Designing a nanobody against a cyanobacterial metal-binding protein

The target is a metal-binding protein from Cyanobacteriota: MPKSILFICRSCHGSEQRPPEQPADGEALCDRIQTLHQTWSRQSELEVRGVDCLWTCDHPCSIALAADHKPTYALAKISVTDSNHGEIAEAVLQLSERYLDSKSGTFPWKQFPKVLQTEFVACVPPLNTSD

The starting nanobody, numbered sequentially along its chain: QVQLVESGGGLVQSGDSLRLSCTASGRTISTYTMGWYRQAPGKRRELVADINKYGVAYYADSVKGRFTISRDNTKDTVYLQMNSLKPEDTAVYYCNARVVGEGDHYWGKGTQVTVSS

Modelled complex:
């Protein structure tokens, strides 16, 4: 069973304005990440889970990374568009790889992929103490 | 820096097939995500297909099932096989290269594809 989970808000809109009937940018991002994950060399180490809301609607789009004994990272204000959701999806898996490789689950913000270096990052301490 | 040169565009009839090629120089493409974008007159440039360094491809819904992207890292070349072409596919097609997470894109100058009815 995977020990780490990547949460992706399916309902996030990367634009502040869009037609009500248009599919959410978060749904497109989630689908692209899930497709890449299916053939990803680290597939068994990470569960990709789409969720309806991460409560960051004022700062779309958002993801979170969590694991036992590691802090939870929540990132918001990730600009996702029709032309870049592939680029963002790949960067999210690159970030996830770095999270998987970190024993403590922490690493400097400057080591995030450049396209994910948003100012809207929270790092929630783990519920259990890390070794 | 990588330089990208597209070829294979032209005028074809609806239903025809065409293959675009994009050859890179300056650096190998082995570490890049390669892609094809297109821009029709009066429209924004849109992603057609991309393929990562491991060979995993993605397609826009409008071309899925008709177009196939592939790469040959030994020739530093990426291809777009376009089958069952429609007048709506008429556009300038651009080759793109990027490194995951870096945000920088390298673009070719484009090749015109025109599909007559």
């Amino acid at each position: 069973m995977p020990k780490s989970i990547l949460f992706i808000c399916r309902s996030c809109h990367g634009s502040e304005q869009r037609p009500p009937e248009q599919p959410a940018d978060g749904e497109a991002l989630c689908d692209r990440i899930q497709t890449l994950h299916q053939t990803w060399s680290r597939q068994s180490e990470l569960e990709v889970r789409g969720v309806d809301c991460l409560w960051t609607c004022d700062h779309p789009c958002s993801i979170a990374l969590a694991a036992d004994h590691k802090p939870t990272y929540a990132l918001a204000k990730i600009s996702v568009t029709d032309s870049n959701h592939g680029e963002i999806a790949e960067a999210v898996l690159q970030l996830s790889e770095r999270y998987l490789d970190s024993k403590s689950g922490t690493f400097p913000w400057k080591q995030f992929p450049k396209v994910l270096q948003t100012e809207f990052v929270a790092c929630v301490p783990p519920l259990n103490t890390s070794d | 820096q990588v330089q990208l040169v597209e070829s294979g565009g032209g005028l074809v009839q609806s239903g025809d097939s065409l293959r675009l090629s994009c050859t890179a120089s300056g650096r190998t493409i082995s570490t890049y995500t390669m892609g094809w974008y297109r821009q029709a007159p009066g429209k924004r440039r849109e992603l057609v297909a991309d393929i990562n360094k491991y060979g995993v491809a993605y397609y826009a819904d409008s071309v899925k099932g008709r177009f196939t992207i592939s790469r040959d890292n030994t020739k530093d070349t990426v291809y777009l096989q376009m089958n069952s072409l429609k007048p709506e596919d008429t556009a300038v097609y651009y080759c793109n290269a990027r490194v995951v997470g870096e945000g920088d894109h390298y673009w070719g100058k484009g090749t015109q594809v025109t599909v007559s009815s």

However plausible they look, all the structures and binding effects here are computed, not measured.

The mutant that changes the binder's alanine 57 to threonine is expected to bind more strongly than the starting design. This CDR2 position makes no steady contact with the target before or after, so the contacts don't explain the gain. Thr57 is carried forward into the baseline, the best design so far, on which each new mutant is built.

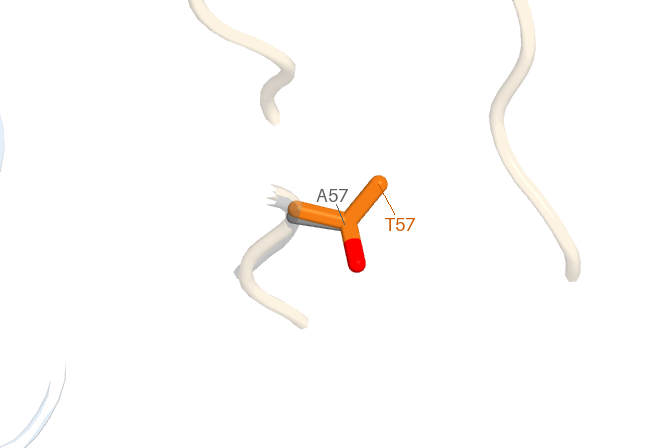
Alanine 57 to threonine, with the old side chain gray and the new one orange; target residues, blue in these close-ups, are too distant to appear here. These views use one predicted model apiece and draw its polar contacts as dashes; the discussion ignores those that don't recur across predictions.

In CDR3, changing arginine 98 to histidine sharply lowers predicted binding. Arg98 packs against the target's Glu87 and forms a salt bridge with its Glu90, though it also sits near the like-charged target residue Arg32. With histidine, no reliable binding pose emerges. The shorter, mostly neutral side chain may be unable to reach Glu90.

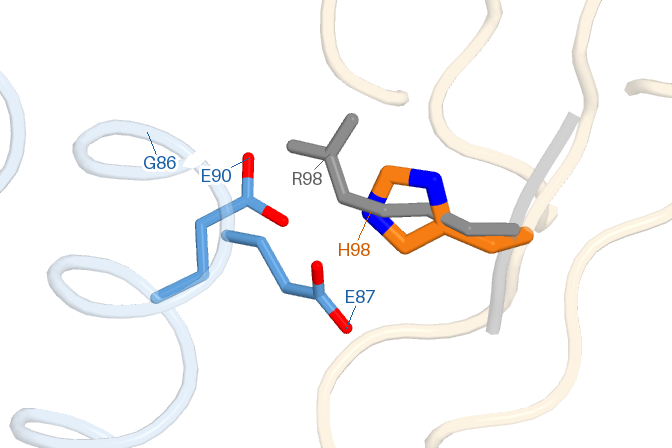
Arginine 98 to histidine, beside the target's Gly86, Glu87 and Glu90.

With arginine 98 changed to lysine, predicted binding again goes far down, and the model cannot place the nanobody with confidence. Lysine keeps the positive charge, so charge alone is evidently not enough. Arginine's broad, flat tip may offer packing and hydrogen-bond geometry that a small amino group cannot.

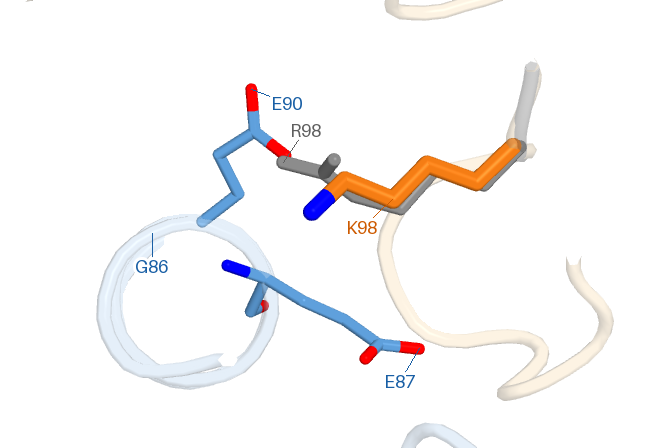
Arginine 98 to lysine, laid onto the baseline's pose, with the target's Gly86, Glu87 and Glu90.

The tyrosine 58 to glutamate mutant is predicted to engage the target far less strongly than the baseline. In CDR2, the ring of Tyr58 rests against the target's Arg32 and His85. Glutamate could in principle pair with that arginine, yet no convincing complex forms in the model, which suggests that the ring's flat surface is worth more than a complementary charge.

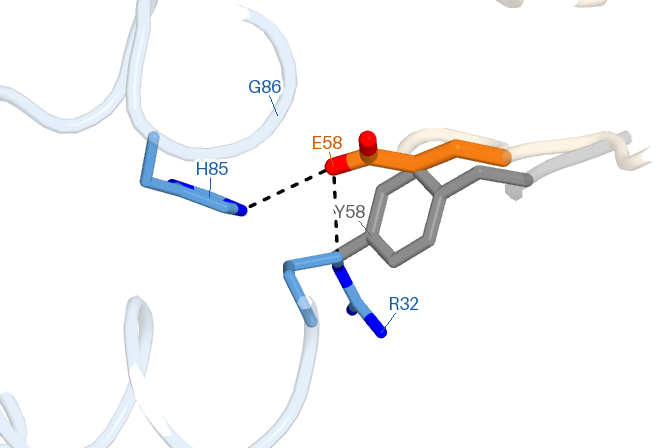
Tyrosine 58 to glutamate, near the target's Arg32, His85 and Gly86.

Changing aspartate 104 to glutamate is expected to leave binding on par with the baseline. The substitution lengthens a CDR3 side chain while keeping its charge, and neither version touches the target consistently. Asp104 stays.

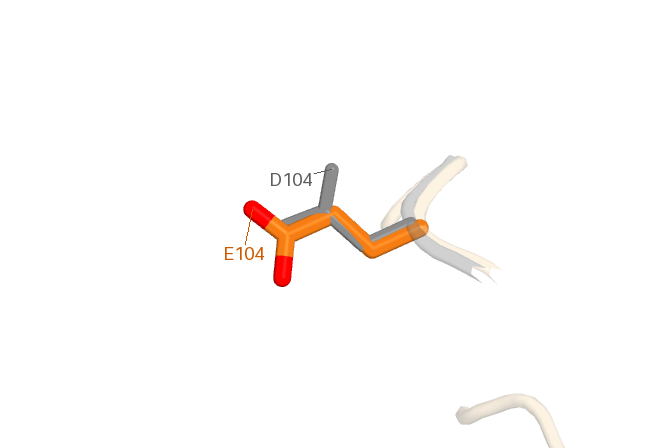
Aspartate 104 to glutamate, with no target residue near enough to draw.

Also in CDR3, changing valine 100 to asparagine lowers predicted binding. Val100 packs against Glu90 and Gln94 on a target helix, whereas the mutant has no dependable pose. Even polar residues have hydrocarbon stems, and a nonpolar valine probably sits on those more comfortably than an amide does.

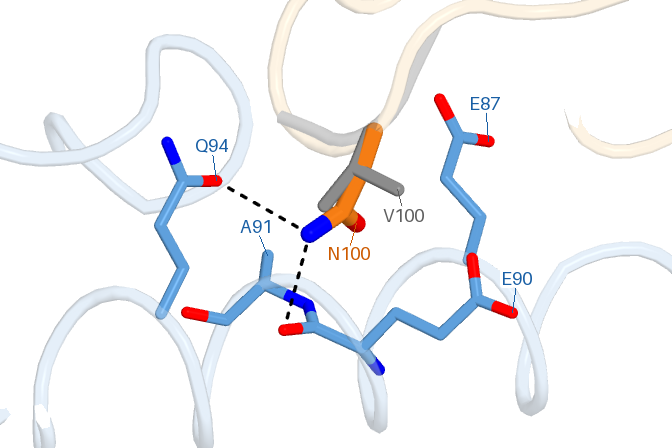
Valine 100 to asparagine, facing the target's Glu87, Glu90, Ala91 and Gln94.

When tyrosine 58 becomes arginine, expected binding drops steeply. The ring that lay against the target's Arg32 and His85 is gone, and the docking becomes uncertain. Repulsion from Arg32 could contribute, but since both charges fare badly here, losing the ring is the simpler explanation.

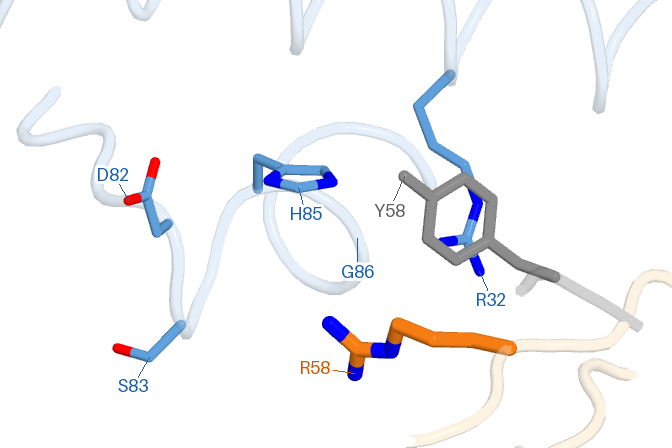
Tyrosine 58 to arginine, with the target's Arg32, Asp82, Ser83, His85 and Gly86.

The threonine 33 to arginine mutant is modelled as holding the target much more weakly than the baseline does. Thr33, in CDR1, hydrogen-bonds to the target's Glu90 and packs against it. Arginine might seem a natural partner for glutamate, but the prediction settles on no clear arrangement. A site that suits a small threonine may lack room for so long a side chain.

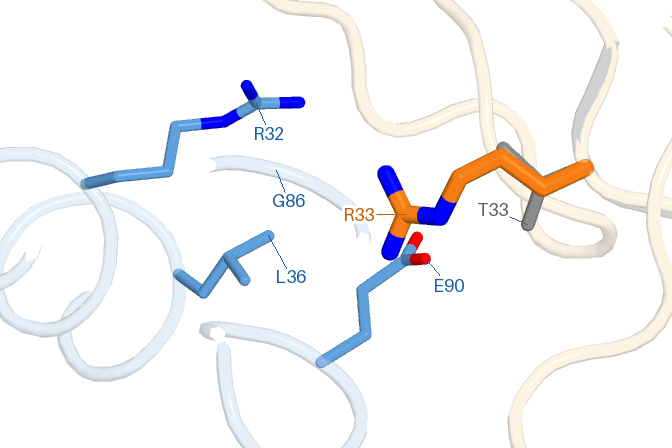
Threonine 33 to arginine, overlaid on the baseline's pose, with the target's Arg32, Leu36, Gly86 and Glu90.

The arginine 98 to asparagine mutant is predicted to bind far more weakly than the baseline. No trustworthy pose replaces the one in which arginine meets the target's Glu87 and Glu90. Asparagine can donate hydrogen bonds but, like histidine, may be too short to deliver them there.

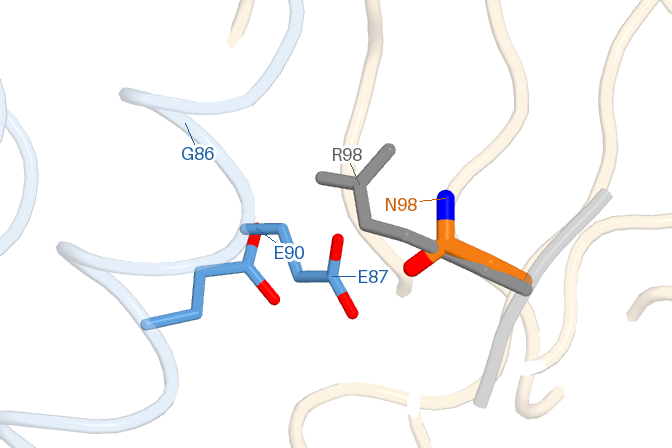
Arginine 98 to asparagine, alongside the target's Gly86, Glu87 and Glu90.

Changing tyrosine 58 to phenylalanine keeps predicted binding about steady. Phenylalanine lacks only the hydroxyl, and it packs against the target's Arg32 and His85 just as tyrosine does. That supports the idea that the aromatic ring does the work. With no clear gain, the baseline keeps Tyr58.

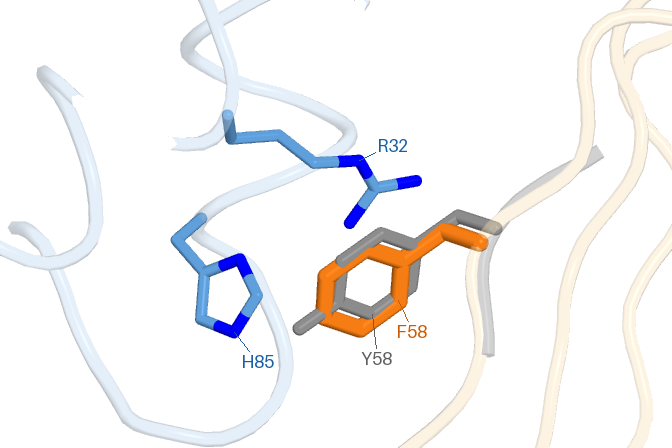
Tyrosine 58 to phenylalanine, against the target's Arg32 and His85.

For histidine 105 to arginine, computed binding goes down a long way. His105, in CDR3, both hydrogen-bonds to the target's Glu87 and packs against it, while the mutant cannot be positioned reliably. As at position 33, offering an arginine to a glutamate doesn't pay, perhaps because the existing contact depends on a compact shape.

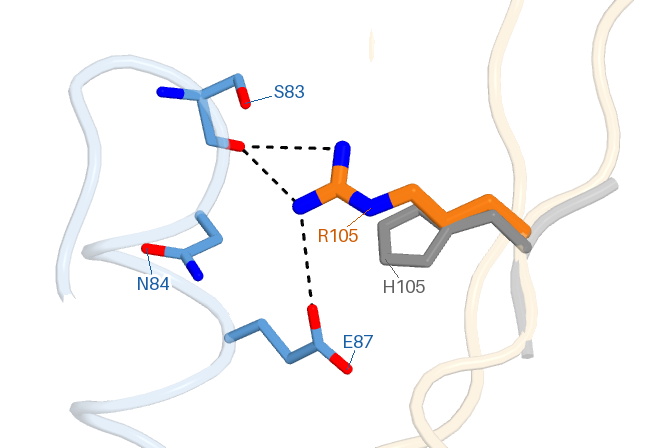
Histidine 105 to arginine, near the target's Ser83, Asn84 and Glu87.

The arginine 98 to tyrosine mutant is predicted to engage the target more strongly than the baseline. Tyrosine keeps the packing on the target's Glu87, adds a hydrogen bond to that residue's backbone, and replaces the salt bridge to Glu90 with a hydrogen bond. Elsewhere, the binder's Asn52 gains a hydrogen bond to Glu90, while its Gly101 loses a backbone bond to the target's Val115.

Tyrosine plausibly combines the reach, flat surface and polar tip that this site needs, without putting a positive charge near the target's Arg32. Tyr98 joins Thr57 in the baseline.

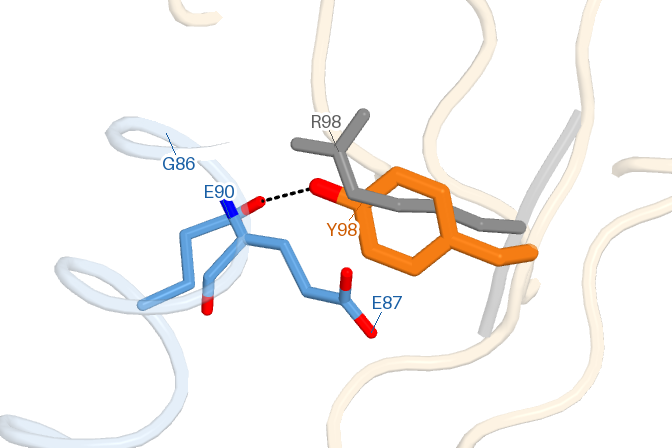
Arginine 98 to tyrosine, with the target's Gly86, Glu87 and Glu90.

The glycine 103 to serine mutant is expected to bind about as well as this new baseline. Gly103, in CDR3, only grazes the target's Glu87 and Lys114, and serine packs against Lys114. The added contact brings no evident benefit, so glycine stays.

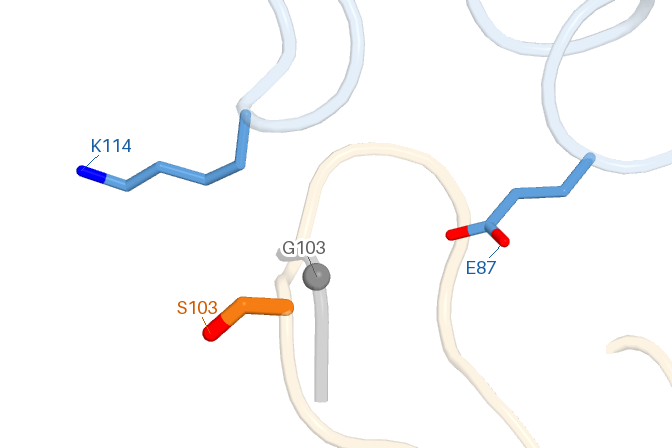
Glycine 103 to serine, near the target's Glu87 and Lys114.

In the same loop, changing glycine 101 to alanine lowers predicted binding. Gly101 makes a backbone-to-backbone hydrogen bond with the target's Lys114, whereas alanine merely brushes Gln94. The binder's Asn52 and Tyr98 also lose their hydrogen bonds to Glu90, and Val100 loses its backbone bond to Gln94. The loop may need glycine's flexibility or tiny size, so that even a methyl group shifts its neighbors.

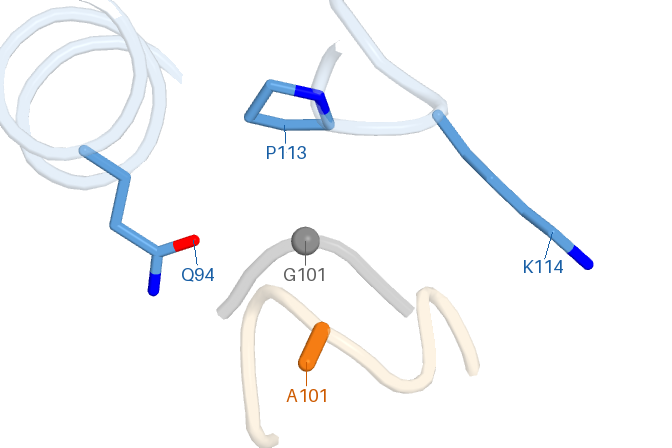
Glycine 101 to alanine, with the target's Gln94, Pro113 and Lys114.

With tyrosine 54 changed to glutamate, predicted binding goes down. Neither residue at this CDR2 position has a lasting contact with the target, but the interface rearranges. The binder's Tyr58 trades the target's His85 for Thr35, and Gly101 gains backbone bonds to Glu87 and Val115. Meanwhile Val100 loses its backbone bond to Gln94, and His105 stops packing on Glu87. The effect looks indirect, possibly from adding negative charge to a binder that faces an acidic patch.

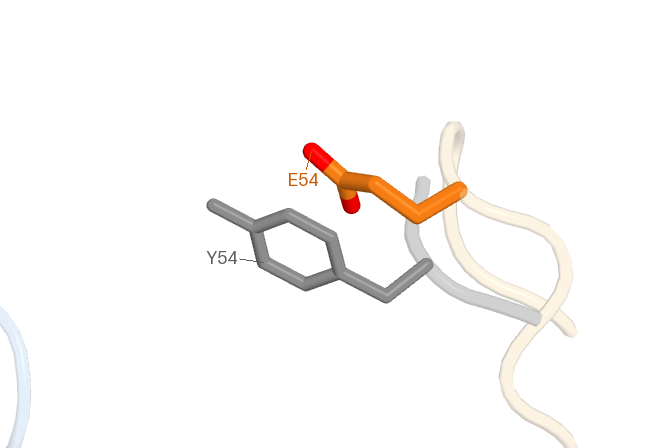
Tyrosine 54 to glutamate, with no target residue close enough to show.

The valine 100 to threonine mutant is expected to engage the target less strongly than the baseline. Threonine has nearly valine's shape, with a hydroxyl in place of a methyl. It packs on the target's Glu90 and hydrogen-bonds to it, but gives up both the packing and the backbone bond with Gln94. The binder's Thr33 and Asn52 lose their hydrogen bonds to Glu90, Tyr58 moves from His85 to Thr35, and Gly101 picks up backbone bonds to Glu87 and Val115.

The new hydroxyl may compete with other groups for Glu90. Taken together with asparagine, this points to a preference for a nonpolar side chain at position 100.

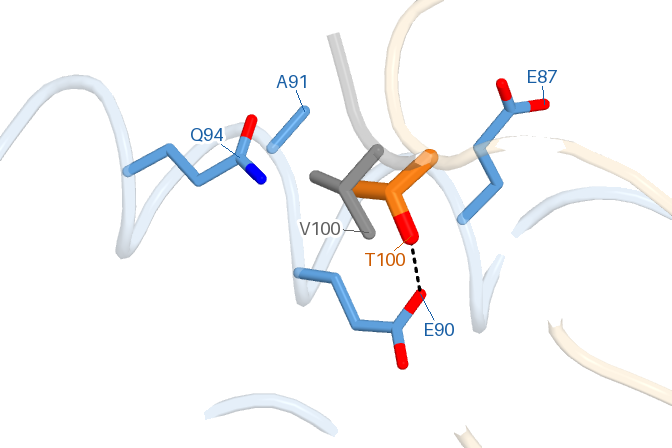
Valine 100 to threonine, beside the target's Glu87, Glu90, Ala91 and Gln94.

The asparagine 52 to threonine mutant is predicted to show stronger binding than the baseline. At this CDR2 position, a hydrogen bond to the target's Glu90 gives way to packing against it, and the binder's Thr33 now packs on Glu90 too. Since Thr33 and Tyr98 already supply hydrogen bonds, that glutamate may gain more from a snug neighbor than from another donor. Thr52 is carried forward.

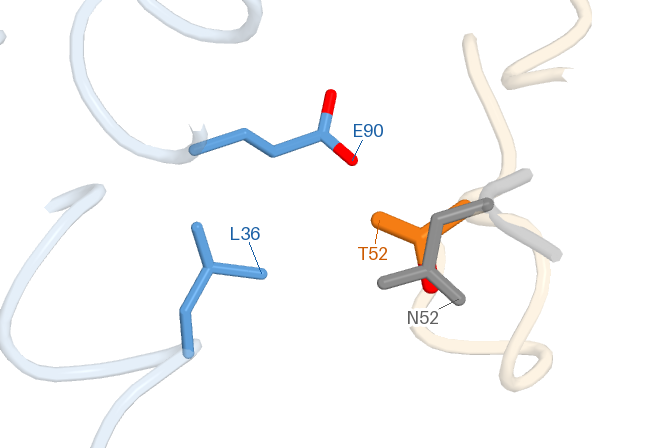
Asparagine 52 to threonine, with the target's Leu36 and Glu90.

Changing tyrosine 98 to tryptophan greatly lowers predicted binding. Tryptophan still packs on the target's Glu87, but tyrosine's hydrogen bonds to the Glu87 backbone and to Glu90 vanish. The binder's Thr33 and Thr52 also stop packing on Glu90, and Val100 loses its backbone bond to Gln94. An aromatic ring is apparently not sufficient here: the larger one lacks the hydroxyl and may push the surfaces apart. Tyr98 stays.

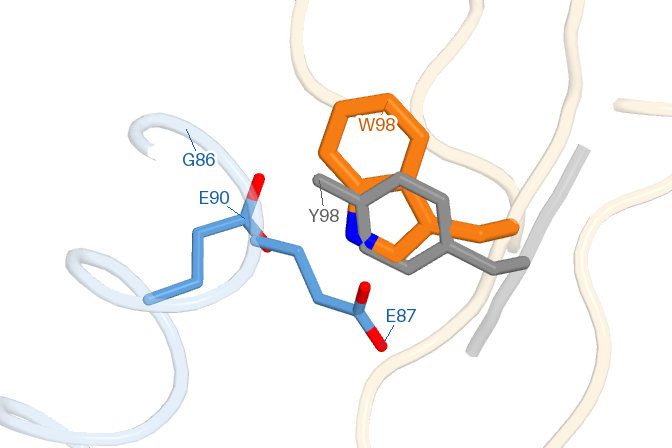
Tyrosine 98 to tryptophan, next to the target's Gly86, Glu87 and Glu90.

The best design overall combines alanine 57 to threonine, arginine 98 to tyrosine and asparagine 52 to threonine. It has a confidently modelled interface and is predicted to bind far better than the starting nanobody.

Its sequence is: QVQLVESGGGLVQSGDSLRLSCTASGRTISTYTMGWYRQAPGKRRELVADITKYGVTYYADSVKGRFTISRDNTKDTVYLQMNSLKPEDTAVYYCNAYVVGEGDHYWGKGTQVTVSS

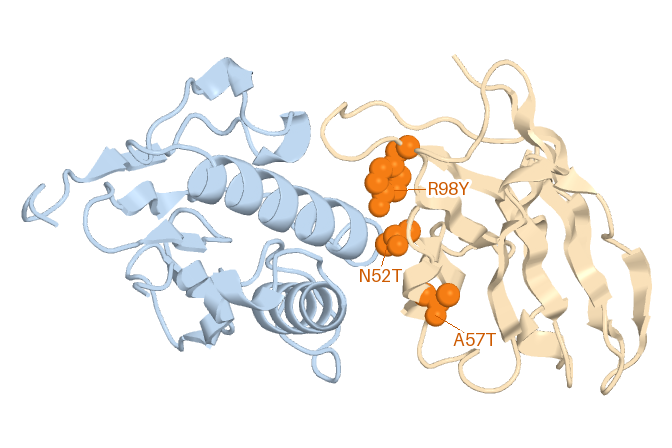
The whole final complex, with the target pale blue, the binder pale orange and the side chains that differ from the start as orange spheres.

The predictions favor a binder that fits closely around the target's helical residues Glu87, Glu90 and Gln94. Tyrosine is the best residue tried at binder position 98, where it spans both glutamates. Small threonines at 33 and 52 pack against Glu90, and His105 holds Glu87. A nonpolar valine at 100 covers Glu90 and Gln94, while glycine at 101 lets the backbone bond to the target's Lys114.

Position 58 does best with an aromatic ring, tyrosine or phenylalanine, against the target's Arg32 and His85. The model also shows the binder's Asp50 in a salt bridge with Arg32, Val56 against Leu36, and framework Tyr37 packing on Ser83 and bonding to its backbone, though none of these was varied. Threonine is favored at 57 without an evident contact, and positions 103 and 104 tolerate the small changes tried.

The predictions argue against arginine at 33 or 105, either charge at 58, glutamate at 54, polar side chains at 100, alanine at 101, and histidine, lysine, asparagine or tryptophan at 98. On this target, they favor close packing and well-placed hydrogen bonds over simply adding opposite charges.